The target is protein N-terminal asparagine amidohydrolase from jawed vertebrates (Gnathostomata).

Target sequence: MPLLIDSRRVDVSLPVGRILQTSPQLEERARNLTSQPTQVVGASGFLYVQQRELAATTPGDSLISILGSEDATTCHILVLRHTGSGATCLAHCDGSDSESEIAAIMQAVKSLTKTTEGRLELHMVGGFNDQRQLSLKLSRQLLKAFHKQVEDVHLVTFCVTDINNKKENGIHLPIIYGIAVNVKTGEISKAKFPDRQPDEDLRSAYILTGGSMVNIYDAEKEQLNIGPYSWLPFPNIDFWLIQDDKQILDSFSTSPQAEPPDFAQHMKSSLKYLKDNPHPEVSVFPKGKPRSYKKKADGQWERIKN

Starting minibinder sequence: SMSIEDMKKELKPRYKEAKKGLEELLAKVKKKGASSKKKIEEIKDEIEFLEDHGSNIIDLIRGEVKLKELLQ

Folding the sequences together gives this model.
């Protein structure tokens, strides 16, 4: 069954701007999201989702009620929610394996849904008018992957590419904002996330070594699981650690001018993590077990012994 | 001691080798016929990703890792 807008099949061959124009309701939801003030999401009840991660849970989760992600430039943040069960998945996709990523998102929501009442609702946010049109290409790949699903998927938020674009001195730049979903209500909001714990550098280091999309949250156990990961040694780490921010941006980003201000700092922190942990199966994941956490009422993560 | 220019010299042949490996794998899988439709699409998507992003070192490594996975 297909991707739907207003319960009608979407023609995924249409230009992205034309898809939005087919529905006044879709346009209104896009304007409402992009025009709202940015909320600051604190640590309480919150799980941050990084690039190539997904997390899913239900309104019955006693520990996590908000999922969120930020720093999408050409990437897309996706929220898939089943309205009958309230099962909600948030993912941060970069197009590195779009069909497998969408299959994982669909399975995460389906595995948490036991009712046949309700529908699957999709929210897509990200991308801008980058010169090489990589954002547009990703938007189309994601739409096609959802259109191929057996289940009906209703597109209800579509804030991609042009709507997130500004021009400065003839150069296209992204309007960067984060997305939070309230798992209890399904409400999507503009947000930013000062707290991105735990294991931020470890999770980013996995991406630097070519890691694929991972599901980081076990909703049955109400437990965050990071890893276990393994990776090959990263070449020339010491060379990169001594480079200035411009060189890091130019070598590590497809869109250097579009990255957030702390991109190079975060990249070097992740490289240092790789340098300190060339064999994570020994130093980080002894006995092949993930680093597992439960969210505390005060917003901190409590490490669980495996 | 190694300059940015020296580093770029080392990365260019890696890009070419990864892309060539994927293109050769694609040609090989296409000869096996329609039963490989999903794998053909996966390899095409990987070549396109590498062409789009492979100038940055993170995505080049991603492409090299994916090629190794597809060859097994």
């Amino acid at each position: 069954m297909p991707l739907l807008i207003d319960s009608r099949r979407v023609d995924v061959s249409l230009p992205v701007g034309r898809i939005l124009q087919t529905s006044p309701q879709l346009e209104e939801r896009a304007r409402n999201l992009t025009s709202q003030p940015t909320q600051v999401v604190g640590a309480s009840g919150f799980l941050y989702v990084q690039q190539r991660e997904l997390a899913a849970t239900t309104p019955g989760d006693s520990l996590i009620s908000i999922l969120g992600s930020e720093d999408a430039t050409t990437c897309h943040i996706l929220v898939l929610r089943h309205t009958g069960s309230g099962a909600t998945c948030l993912a941060h996709c970069d197009g590195s394996d779009s069909e497998s990523e969408i299959a994982a998102i669909m399975q995460a929501v389906k595995s948490l849904t036991k009712t046949t009442e309700g529908r699957l609702e999709l929210h897509m946010v990200g991308g801008f008018n980058d010169q090489r049109q990589l954002s547009l290409k990703l938007s189309r790949q994601l739409l096609k992957a959802f259109h191929k699903q057996v289940e009906d998927v209703h597109l209800v938020t579509f804030c991609v590419t042009d709507i997130n674009n500004k021009k400065e001195n003839g150069i296209h730049l992204p309007i960067i904002y984060g997305i939070a979903v309230n798992v209890k209500t399904g409400e999507i909001s503009k947000a930013k996330f000062p707290d991105r714990q735990p294991d931020e550098d470890l999770r980013s280091a996995y991406i630097l070594t070519g890691g694929s999309m991972v599901n980081i949250y076990d909703a049955e156990k109400e437990q965050l699981n990071i890893g276990p990961y393994s990776w090959l040694p990263f070449p020339n780490i010491d060379f990169w650690l001594i480079q200035d921010d411009k060189q890091i941006l130019d070598s590590f980003s497809t869109s250097p001018q579009a990255e957030p201000p702390d991109f190079a700092q975060h990249m070097k922190s992740s490289l240092k993590y790789l340098k300190d942990n060339p064999h994570p199966e020994v130093s980080v994941f002894p006995k092949g077990k993930p680093r597992s956490y439960k969210k505390k009422a005060d917003g901190q993560w409590e490490r669980i012994k495996n | 001691s190694m300059s940015i220019e020296d580093m770029k010299k080392e990365l260019k042949p890696r890009y070419k080798e990864a892309k060539k490996g994927l293109e050769e794998l694609l040609a090989k899988v296409k000869k096996k016929g329609a039963s490989s439709k999903k794998k053909i699409e996966e390899i095409k998507d990987e070549i396109e990703f590498l062409e789009d992003h492979g100038s940055n070192i993170i995505d080049l490594i991603r492409g090299e890792v994916k090629l190794k996975e597809l060859l097994q």

All structures and binding outcomes here come from computation, not from experiment.

What does E46Y/F49S/R62D do to the starting design, our first reference? The mutant ranks far lower, and no reliable bound structure emerges. In the reference, binder Glu46 grazes target Ser96, Phe49 rests on target Gly95 and Ser96, and Arg62 hydrogen-bonds to that serine's backbone. The mutations all fall around one target loop, so disturbing it is a plausible cause, though none can be singled out.

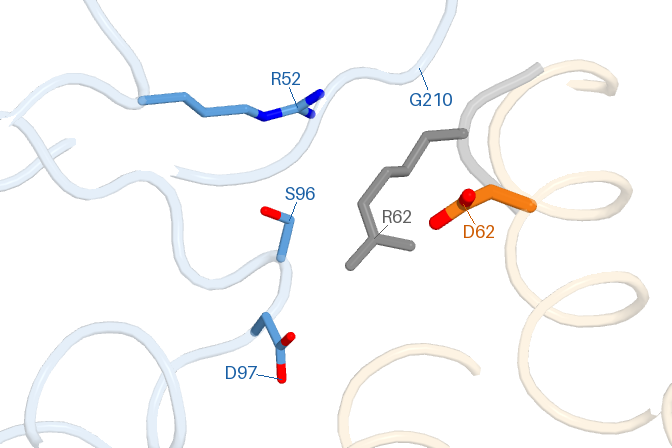
R62D laid onto the reference pose near target Arg52, Ser96, Asp97 and Gly210, with the old side chain gray, the new one orange and target residues blue. Here and below, any dashes link polar atoms that lie close in one sampled model; the text counts only contacts that most of the models share.

How about I4F, in the binder's first helix? Predicted affinity is about the same. Phenylalanine lies against target Phe239, Trp240 and Gln247, just as isoleucine does. This largely aromatic patch seems to accept either hydrophobic shape, and the reference stays.

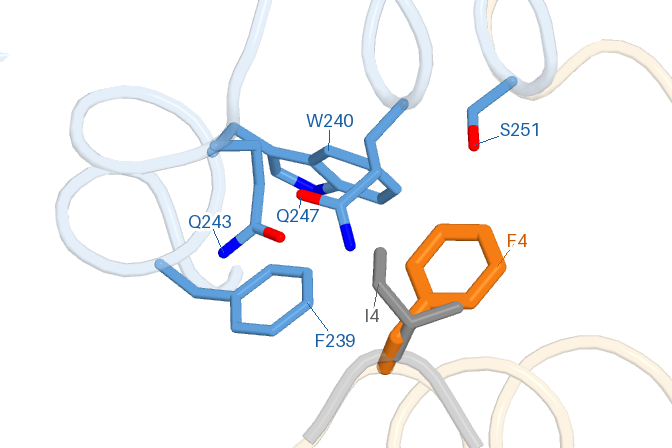
I4F beside target Phe239, Trp240 and Gln247.

What happens with E42K, a charge reversal in the second helix? The predicted effect is positive. Binder Glu42 sits near the equally negative target Asp97, whereas lysine only brushes Asp97 and Ser100. Relief of repulsion is the likely benefit, and binder Lys66 also gains a hydrogen bond to target Ser212. This mutant becomes the reference.

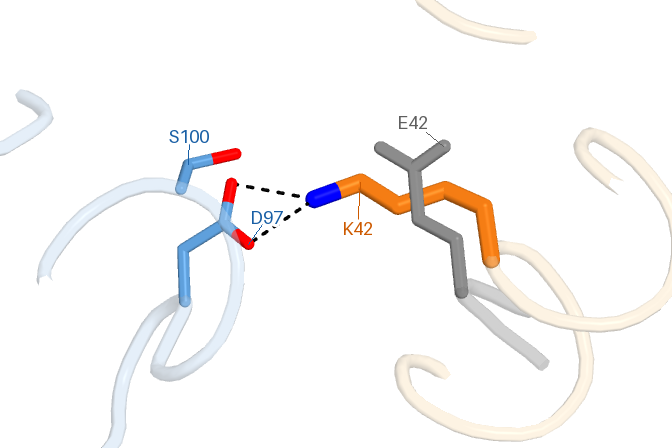
E42K with target Asp97 and Ser100.

Where does E46Y/F49N/K68R land? It comes out far behind in the prediction, with no dependable pose. The mutations remove binder Glu46 from beside target Asp97, take the Phe49 ring off target Gly95 and Ser96, and alter Lys68, which only skims target Leu232. Any relief from losing another negative charge is apparently outweighed.

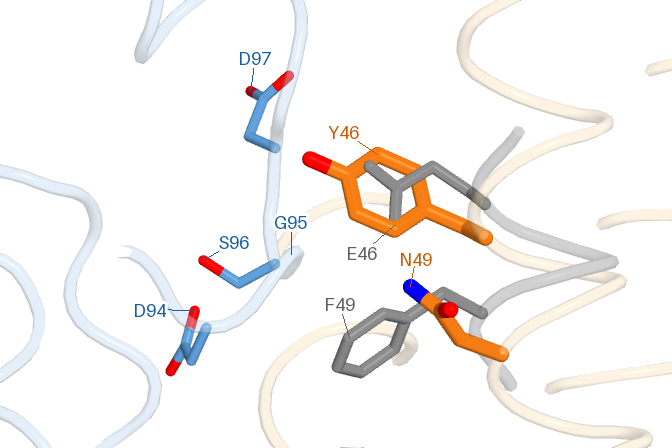
F49N and E46Y laid onto the reference pose beside target Asp94, Gly95, Ser96 and Asp97.

And M2Y/I4Q/E10D, near the binder's N-terminus? This set is expected to reduce affinity. Tyr2 keeps methionine's contact with target Phe239 and adds a hydrogen bond to Asn236, which binder residue 10 hardly reaches in either form. Gln4 hydrogen-bonds to target Gln247 but gives up isoleucine's packing on Phe239 and Trp240. The new polar bonds may be poor payment for lost hydrophobic contact.

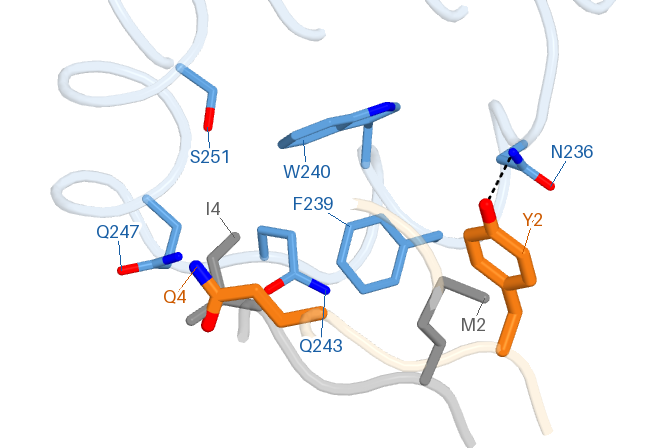
I4Q and M2Y near target Asn236, Phe239, Trp240 and Gln247.

What should we expect from I4L/F49V/I57G? The predicted effect is strongly negative, and the binder finds no convincing placement. Leucine is a mild change at position 4, but valine shrinks the side chain facing target Gly95 and Ser96. Glycine removes the one that Ile57, in the binder's third helix, lays against target Phe234, Trp240 and Phe252. Lost packing and glycine's tendency to loosen helices could both contribute.

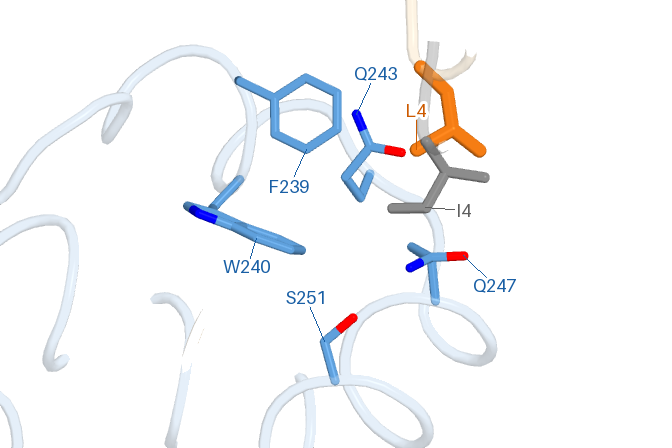
I4L with target Phe239, Trp240 and Gln247.

How does K42L/R62Y/K66R fare? It ranks much lower and yields no trustworthy complex. In the reference, binder Lys42 lies near target Asp97, Lys66 forms a salt bridge with it, and Arg62 bonds to the neighboring Ser96 backbone. Arginine preserves the charge at 66, but the other mutations strip two positive charges from around an acidic loop, which may be the problem.

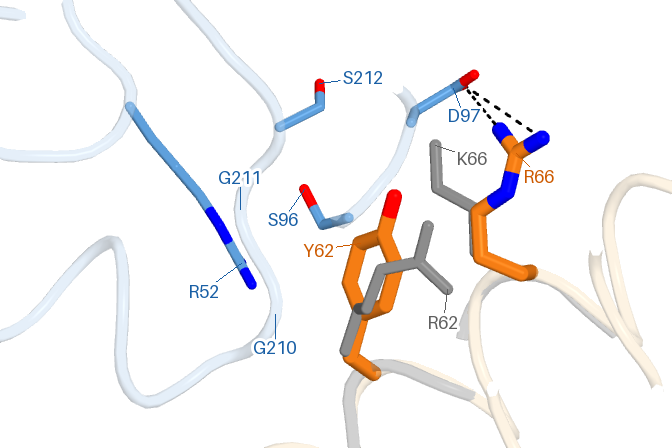
R62Y and K66R near target Arg52, Ser96, Asp97, Gly210 and Ser212.

What does F49N do by itself? It is expected to hurt badly. Binder Phe49 covers target Gly95 and Ser96, while asparagine makes only glancing contact with target Lys137. Binder Asp52 also comes off target Leu134, and binder Asp59 loses its salt bridge to target Arg52. In this setting, the small amide seems to offer nothing in place of the ring's packing.

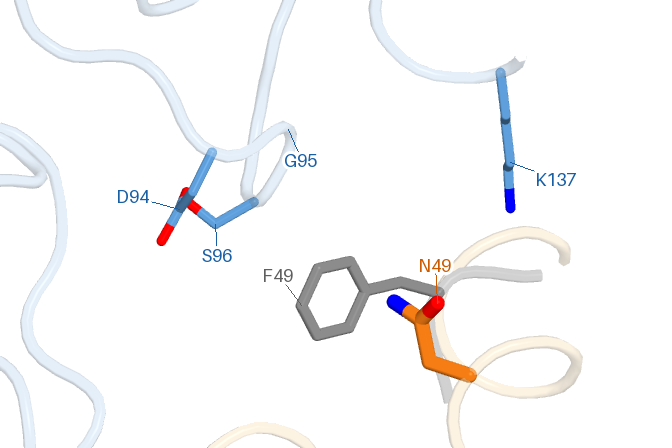
F49N among target Asp94, Gly95, Ser96 and Lys137.

What is the verdict on I4M/I57V/D59Y? The mutant comes out ahead in the prediction. Met4 retains isoleucine's partners. Val57 keeps target Trp240, Phe252 and a backbone hydrogen bond to Ser251, trading side-chain contact with Phe234 for Ser251. Tyr59 exchanges the salt bridge to target Arg52 for hydrogen bonds to Gln51 and Asp94, and binder Leu11 now reaches target Trp240. The credit cannot be divided, and all three mutations enter the reference.

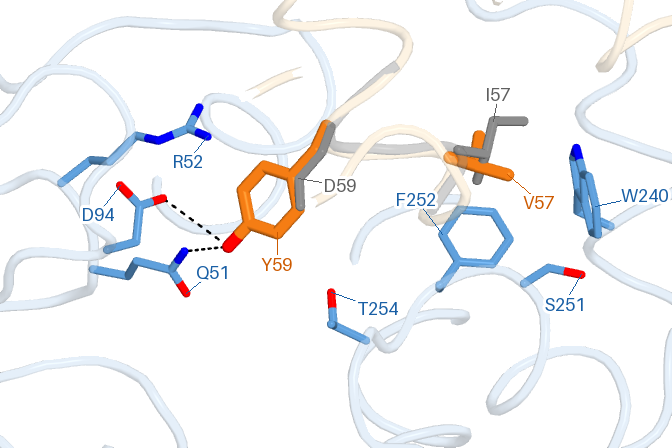
I57V and D59Y with target Gln51, Arg52, Asp94, Trp240, Ser251 and Phe252.

What about K31A, in the first helix? The ranking hardly moves, so the reference is unchanged. Neither lysine nor alanine has a lasting contact with the target. Some distant contacts shift: binder Val57 and Leu60 meet target Phe234, Leu11 leaves target Trp240, and Asn56 loses its bond to target Thr254. Such differences may simply be variation between models.

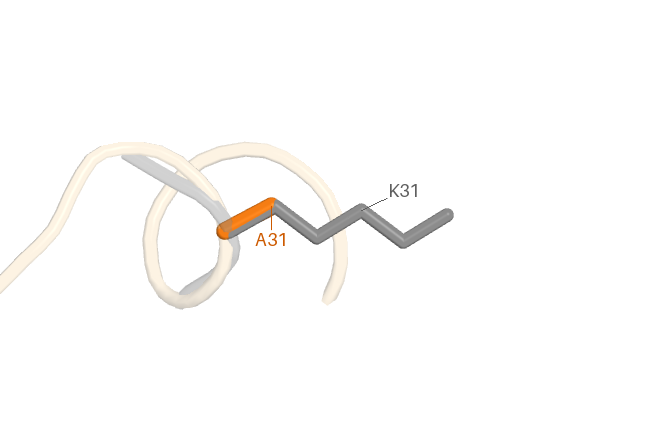
K31A, with no target residue close enough to draw.

What follows from M7F? The predicted effect is negative. Phenylalanine touches the same target residues as methionine: Asn236, Phe239 and Trp240. The contacts lost elsewhere also vanish in the neutral K31A mutant, so they do not explain the result. Perhaps a flexible chain fits here better than a rigid ring.

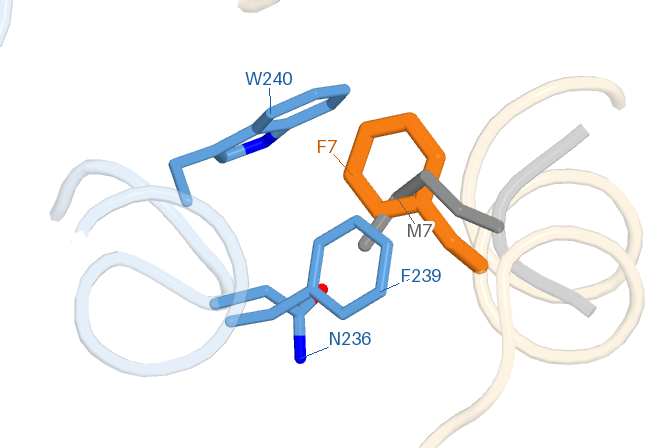
M7F against target Asn236, Phe239 and Trp240.

Where does N56R/R62K/K68E leave us? It is expected to reduce affinity sharply, and no credible pose is found. Binder Asn56, in the loop before the third helix, hydrogen-bonds to target Phe252 and Thr254, a snug arrangement that a long arginine might disrupt. Lys62 keeps the charge but lacks arginine's broad hydrogen-bonding group, and Glu68 reverses a peripheral charge. Which matters most is unresolved.

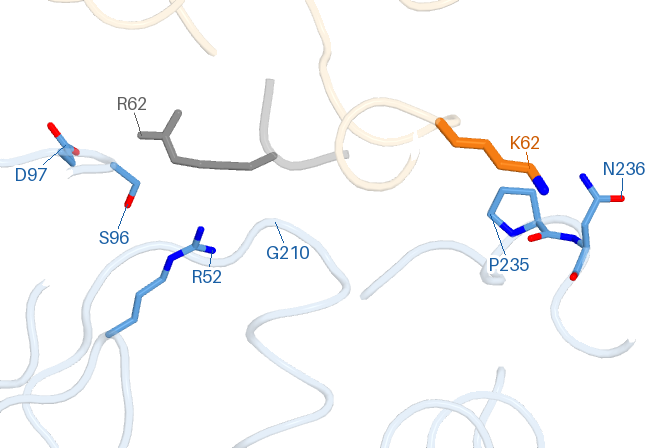
R62K laid onto the reference pose near target Arg52, Ser96, Asp97 and Gly210.

How does S3T/E48R/F49N compare with the reference? It ranks higher. Binder residue 3 still only grazes target Phe239. Arg48 gives up glutamate's salt bridge to target Lys137 but stays packed against it, and hydrogen-bonds to target Gln141 and the Gly95 backbone. Asn49 now touches target Ser96 and bonds to its backbone. Elsewhere, binder His53 gains a bond to target Thr254, while Tyr59 loses its bond to target Gln51 and Lys42 loses a salt bridge it had formed with target Asp97.

F49N alone fares very poorly in the earlier reference, so its effect evidently depends on context. Arg48 may help hold the target loop where asparagine can reach it, though no mutant isolates this. All three mutations are carried forward.

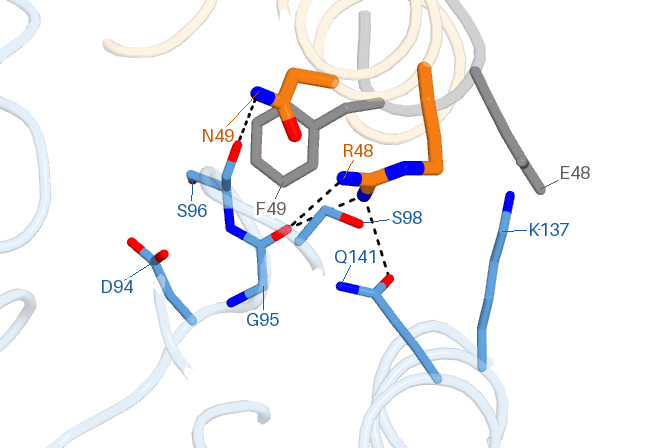
E48R and F49N with target Gly95, Ser96, Lys137 and Gln141.

What comes of R48E/I58V/R62F? It falls far behind in the prediction. Glu48 regains the salt bridge to target Lys137 but loses arginine's hydrogen bonds. Val58 keeps target Leu208 and Phe252 but no longer reaches Met267. Phe62 rests on target Ile207 and Gly210, forfeiting arginine's salt bridge to Asp97 and its bonds to the Ser96 and Gly211 backbones. The loss of so many polar links probably matters.

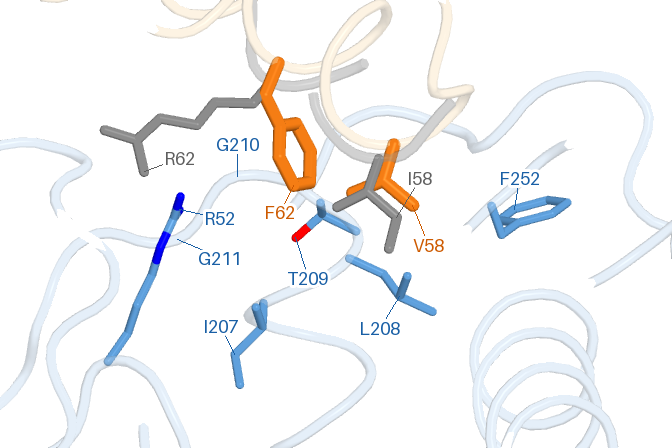
R62F and I58V near target Ile207, Leu208, Gly210, Gly211 and Phe252.

And what of E46Y alone? It is expected to hurt greatly. Locally it looks attractive, replacing a repulsion from target Asp97 with a hydrogen bond and packing. But binder Arg48 loses its hold on target Gly95 and Lys137, and Asn49 stops packing on target Ser96, despite new polar contacts from binder Asn56 and Arg62. The bulky ring may shift the second helix, which would fit the poor showing of every mutant containing it.

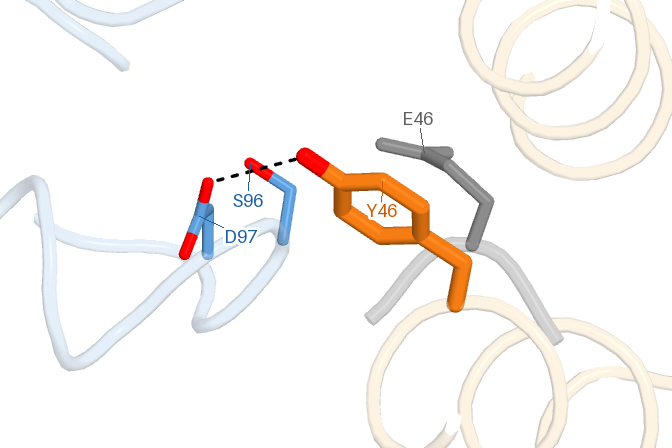
E46Y beside target Ser96 and Asp97.

The best design overall therefore carries S3T/I4M/E42K/E48R/F49N/I57V/D59Y. It ranks far higher than the start, and its interface is predicted with confidence.

Final sequence: SMTMEDMKKELKPRYKEAKKGLEELLAKVKKKGASSKKKIEKIKDEIRNLEDHGSNVIYLIRGEVKLKELLQ

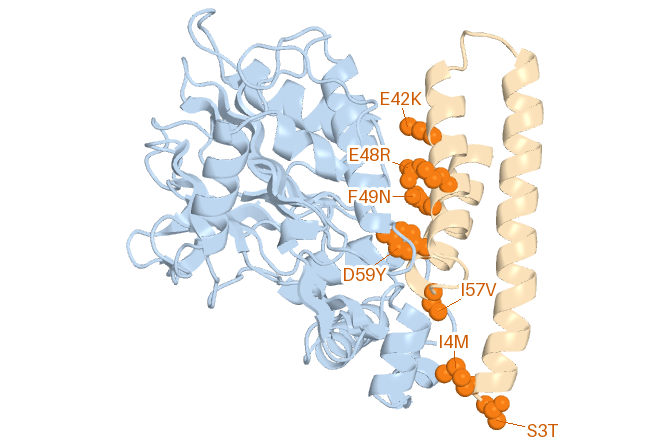
The final complex, with the target pale blue, the binder pale orange and side chains that differ from the start as orange spheres.

So what does this target want? The predictions favor hydrophobic side chains at binder positions 2, 4, 7 and 11 against target Phe239 and Trp240, with methionine preferred to phenylalanine at 7. They favor aliphatic residues at 57, 58 and 61 over target Leu208, Phe234, Trp240 and Phe252, with Asn56 hydrogen-bonding alongside and binder Asp52 paired with target Lys137.

Around the target loop from Gly95 to Asp97, they favor positive charge and backbone hydrogen bonds: binder Lys42, Arg48 together with Asn49, and Arg62. Every mutant replacing Arg62 ranks far lower, although each also carries other mutations. The predictions argue against tyrosine at 46, against shrinking Phe49 without a supporting change and, less firmly, against a polar residue at 4 or glycine at 57.